Side-chain replacements in a minibinder against ribosomal protein bL9

The target was the large ribosomal subunit protein bL9 from the Terrabacteria group: MKVFLKKDVPGVGKAQQVVNVADGYARNFLMPRGLAVPATEGTVSIARQHAESSERREERIREHSEALAARLAEHEIHFRVKAGETGRLYGSITTADIAEKIAQVLGHDFDKHWIQLERPLRDVGPHIVALKLEGGVRGRVKVLVEAEEV

The starting design was a 92-residue minibinder: SDYEPLFKHESKNFTFTAILFKDLDGKKGMGIAYISENPEENEKIILKILKELEKKGILTKEEIKEFISLIEKNMGIKGLKKRYEEFLKKHQ

A model of the two together, with the target as the first chain:
């Protein structure tokens, strides 16, 4: 039978979803415990509207992330830092440093956790830095590290 | 203790959960929960789930027969018992 879930039921579904369940499970477990009610056209409509609203929100997040990835792919982030004669940096460039520069380019904050960098950058030259944005969107940004002339 | 999801399959077009539960009187029961527009089209997935539950010793042969009957009744899949037996011979 179809039931509308009143509460989250692990392994079965979340509150406000309509699911098909075996009749005995509904009548002998879900309903007596207040976890579900029999589905009606009204509860199916509510479940559909909730699913559609959640999907629209997720799509909006993906669209925003895709636009962000496209914008960053067109930019090159520059660092001028002190380096040795071999092109090795005295320090390093971290995800926090890259996020700060990206935020300056965008005009708003950028989450450093979206930057996929296994190790801080320690060498001069061009680098491609991978991004994992919200909504599962992947991107990349070009980072050019230049030696400071002193 | 009163509710145990034994196995969950989740894909874009088919979600299926096999369940053991106890009612308010403490009696044991078997349940299923599923989301599918066409449950009959997912029979191969169901056969694999039944094999996994039996192979791992999660359900006995007798419990598998009860579960097959439950699936046939609630999902409208006929002849599943025979096709499960054939599936086991093919996939020893």

All structures and effects here were computed by a prediction model, and none was measured.

The binder's third strand ran alongside target V19 to A22, with backbone hydrogen bonds from I32 to target A22 and from Y34 to target N20. Its second strand laid I19 and F21 against the target helix carrying Y25, N28 and F29. Binder Y3, K8 and T17 met the target's V9 to V12 loop, and binder D2 formed a salt bridge with target R33. Each design was compared with the parent sequence, meaning the best one up to that point.

1. K8L + Y34H was predicted to destabilize the complex greatly, and no reliable binding mode emerged. In the parent, K8 had rested on target G11 and Y34 on target N20. Histidine can make the same backbone bonds as tyrosine, so its smaller ring or the lost lysine may have been responsible.

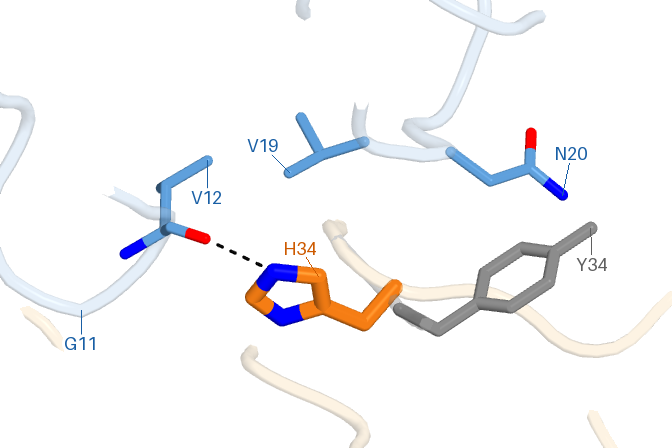
Y34H near target G11, V12, V19 and N20, with the old side chain gray, the new one orange and target residues blue. Only one of the repeated predictions is pictured each time, with dashes for its possible hydrogen bonds; some don't hold up in repeat predictions, and the text doesn't count them.

2. With F21L + L24K, predicted affinity decreased sharply and the binder's placement became uncertain. F21 had covered target Y25, N28 and F29, while L24, in a loop, lay against target P32 and R33. Leucine offers less surface than an aromatic ring, and lysine might be repelled by R33.

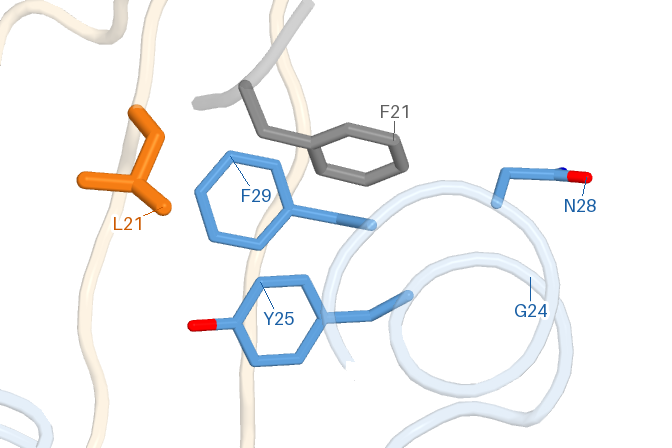
F21L, superposed on the parent pose, with target G24, Y25, N28 and F29.

3. I32G + I35E was expected to reduce affinity severely, leaving no dependable model of the complex. These third-strand isoleucines had contacted target A22 and V19, respectively. Glycine tends to loosen a strand and glutamate is a poor neighbor for valine, so either could have disturbed the pairing.

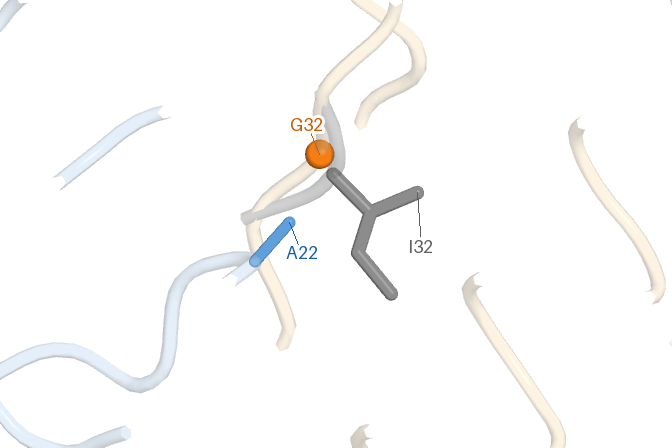
I32G beside target A22.

4. P5R + L70P caused a large decrease in predicted affinity, with no clear docking arrangement. P5 had only grazed target P10, whereas L70 reached target A22 from the binder's second helix. Proline breaks helices, which makes L70P the likelier cause, though it was not tried alone.

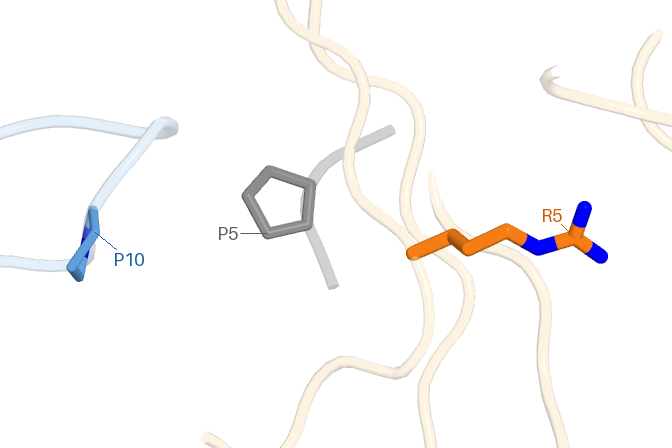
P5R, overlaid on the parent pose, near target P10.

5. F21D + Y34D was predicted to destabilize the complex heavily, and the model could not settle on a pose. The rings that had lain against the target helix and target N20 both became short, charged groups. That probably sacrificed packing and added the cost of stripping water from carboxylates.

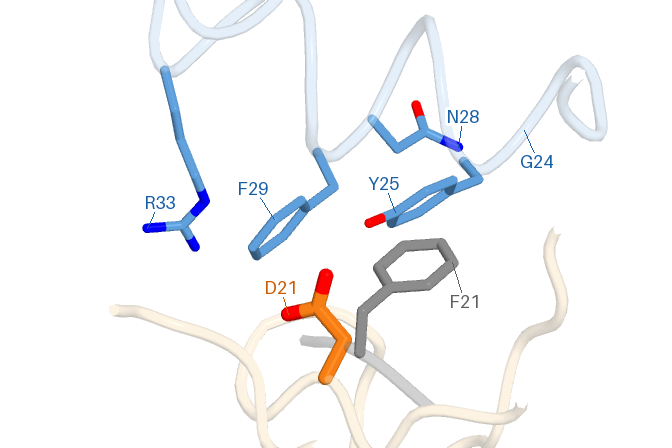
F21D, placed on the parent pose, with target Y25, N28, F29 and R33.

6. Predicted affinity increased with Y3Q + F7K. On the first strand, Y3 had spread across target V9, P10, V12, Y25 and F29. Q3 gave up much of that packing but kept the F29 contact and the hydrogen bond to the P10 backbone, and it added a hydrogen bond to Y25. Binder P5 also settled onto target G11. The new polar contact may have helped, but F7K could have acted indirectly, although neither residue at position 7 touched the target consistently. This design became the parent sequence.

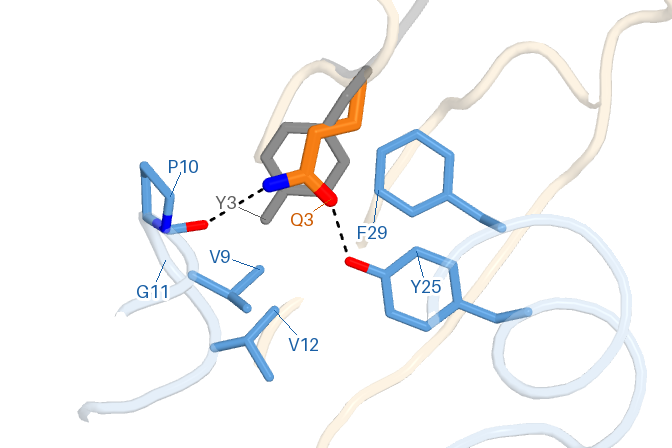
Y3Q among target V9, P10, V12, Y25 and F29.

7. Q3R + G31Q was expected to reduce affinity greatly, and the predicted arrangement was unreliable. Arginine may have been too long to reproduce Q3's hydrogen bonds to target P10 and Y25. Alternatively, G31 had sat just within reach of target A22 and Y25, perhaps with no room for a side chain.

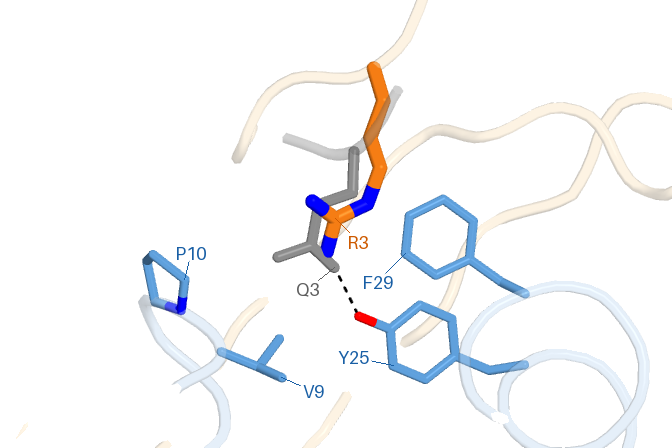
Q3R with target V9, P10, Y25 and F29.

8. For F21M + A33S, predicted affinity decreased steeply. M21 still touched target Y25 and F29 but no longer N28, and S33 stayed against target V12, as the alanine had. The contacts changed little for so large an effect, though a flexible chain replacing a flat ring, or a hydroxyl beside a valine, could have contributed.

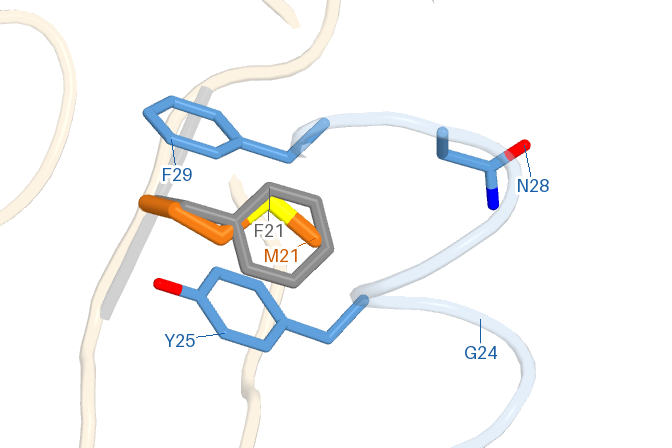
F21M facing target G24, Y25, N28 and F29.

9. D23W + A33N was predicted to destabilize the complex severely, with no trustworthy pose. Binder D23 had leaned on target N28, and A33 on target V12. Both replacements added bulk, so crowding is plausible, particularly next to the paired strands.

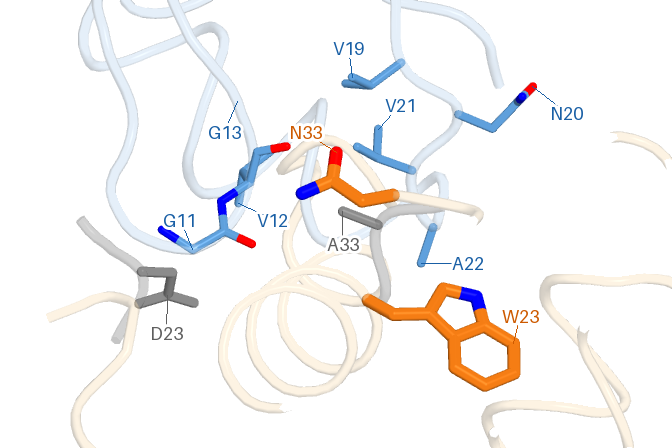
A33N and D23W, superposed on the parent pose, with target V12, V19, N20, V21 and A22.

10. A large drop in predicted affinity followed Q3E + Y34R, and the binder had no well-defined position. Q3 had hydrogen-bonded to target P10 and Y25, and Y34 had lain against target N20. Glutamate cannot donate a hydrogen bond as glutamine does, and arginine may have covered N20 less well than a ring.

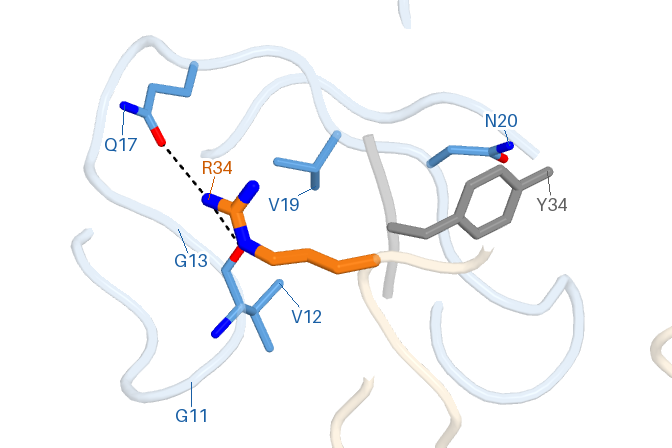
Y34R near target V12, Q17, V19 and N20.

11. L24Y + A33W was expected to reduce affinity drastically, and no convincing complex was modelled. L24 had fitted against target P32 and R33, and binder A33 against target V12. Tryptophan probably needed far more room than the alanine had occupied, although the tyrosine may also have fitted badly.

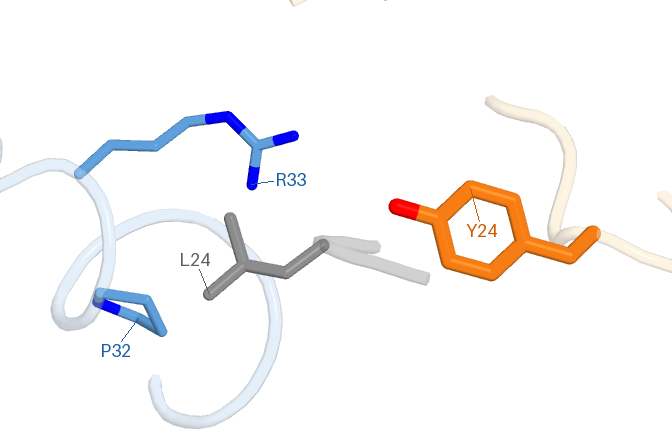
L24Y, overlaid on the parent pose, beside target P32 and R33.

12. Predicted affinity decreased with I19F + N74H. F19 kept the isoleucine's contact with target Y25 and also reached V12, while H74 preserved the asparagine's packing on target A22 and hydrogen bond to the target D23 backbone. However, binder P5 and K8 lost target G11, and F21 lost target N28. The larger side chains may have nudged the binder out of place.

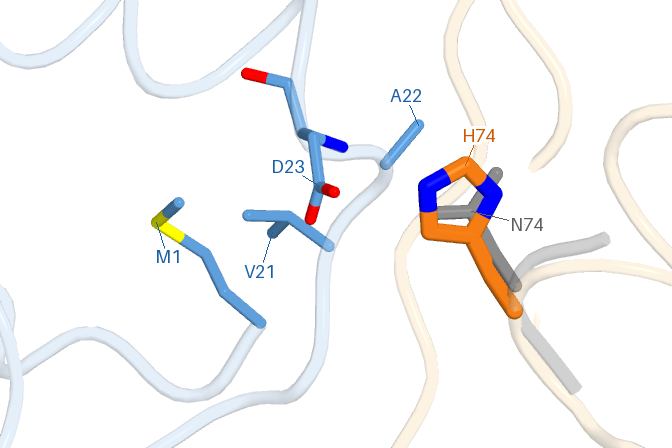
N74H with target M1, V21, A22 and D23.

13. F21S + Y34I was predicted to destabilize the complex greatly, leaving its geometry unresolved. Serine could hardly cover target Y25, N28 and F29 as F21 had. Isoleucine suits a strand but lacks the flat face that Y34 had presented to target N20.

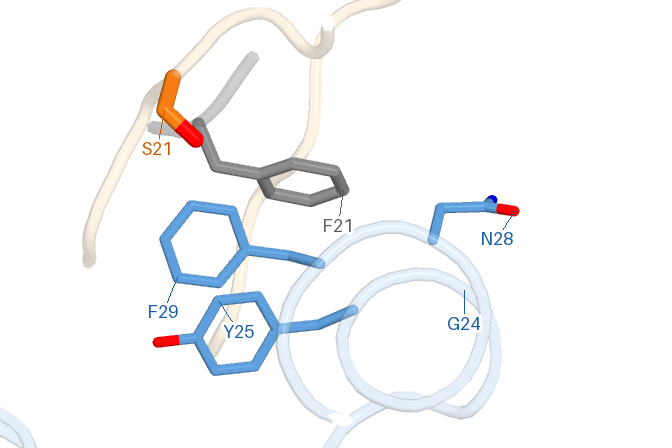
F21S, placed on the parent pose, with target G24, Y25, N28 and F29.

14. With F21M + Y34E, predicted affinity again fell sharply, and the pose was uncertain. The rings against the target helix and target N20 were both gone. M21 had still allowed a defined complex in design 8, which suggests that glutamate at position 34 did additional harm.

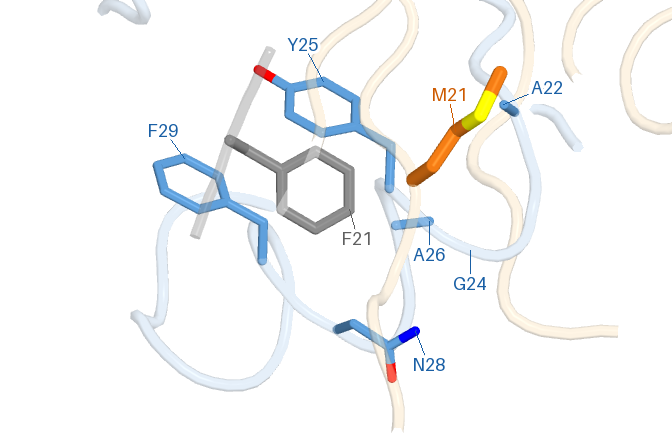
F21M, superposed on the parent pose, near target A22, Y25, N28 and F29.

15. P5I + Y34W was expected to enhance affinity. I5 contacted target G11, as the proline had. W34 retained the backbone hydrogen bonds and packing with target N20 and extended to V21. The broader ring plausibly improved coverage, but isoleucine also suits a strand better than proline, so the credit cannot be divided. This became the new parent sequence.

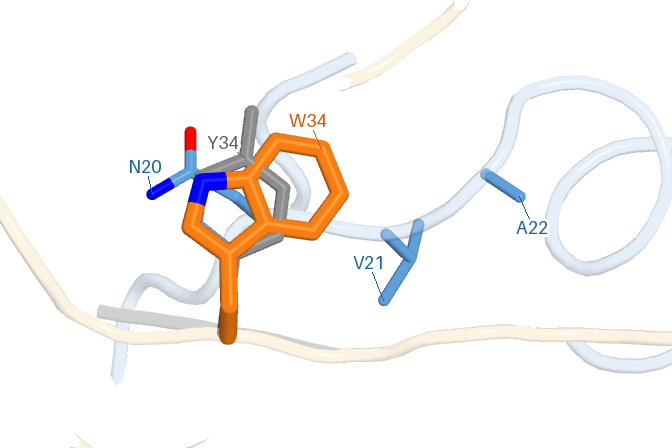
Y34W against target N20, V21 and A22.

16. Q3E + N74D left predicted affinity essentially unchanged, and the parent was kept. E3 lost the hydrogen bond to target P10 but kept the one to Y25 and packed against Y25 and F29. D74 retained the asparagine's contacts and pressed closer to target D23, bringing like charges together, while binder D2 lost target F29. Gains and losses may have cancelled. The tolerance of E3 here points to Y34R as the likelier problem in design 10.

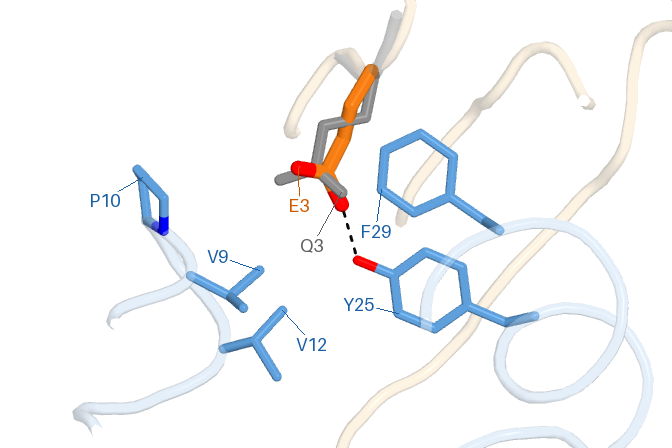
Q3E with target V9, P10, V12, Y25 and F29.

The best sequence was design 15, carrying Y3Q + P5I + F7K + Y34W, with a confidently modelled interface and much higher predicted affinity than the start: SDQEILKKHESKNFTFTAILFKDLDGKKGMGIAWISENPEENEKIILKILKELEKKGILTKEEIKEFISLIEKNMGIKGLKKRYEEFLKKHQ

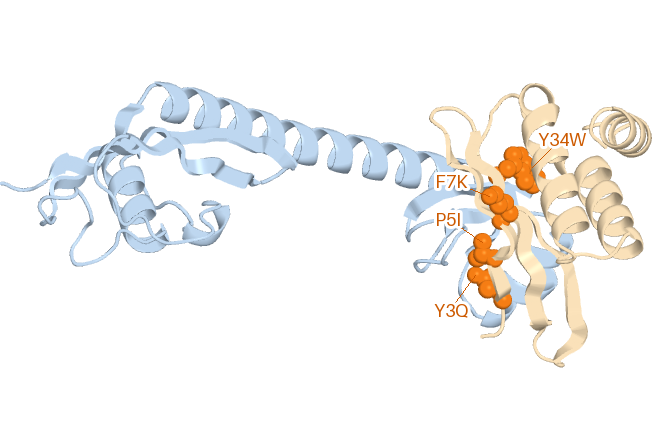
The final complex, with the target pale blue, the binder pale orange and the side chains that differ from the start as orange spheres.

Because replacements came in pairs, preferences at single positions remain inferences. The predictions favored an intact third strand along target V19 to A22, with isoleucines at binder positions 32 and 35, a small alanine at 33 and a large aromatic, tyrosine or tryptophan, at 34. Against the target helix they favored I19, the ring of F21 and the leucine at 24. Position 3 accepted glutamine or glutamate hydrogen-bonded to target Y25, and position 5 accepted isoleucine against target G11. The patterns to avoid, judging by predicted affinity, were losing the ring at 21, small or charged residues at 34, added bulk at 31 or 33, and glycine or proline in the strand and helix that contact target A22.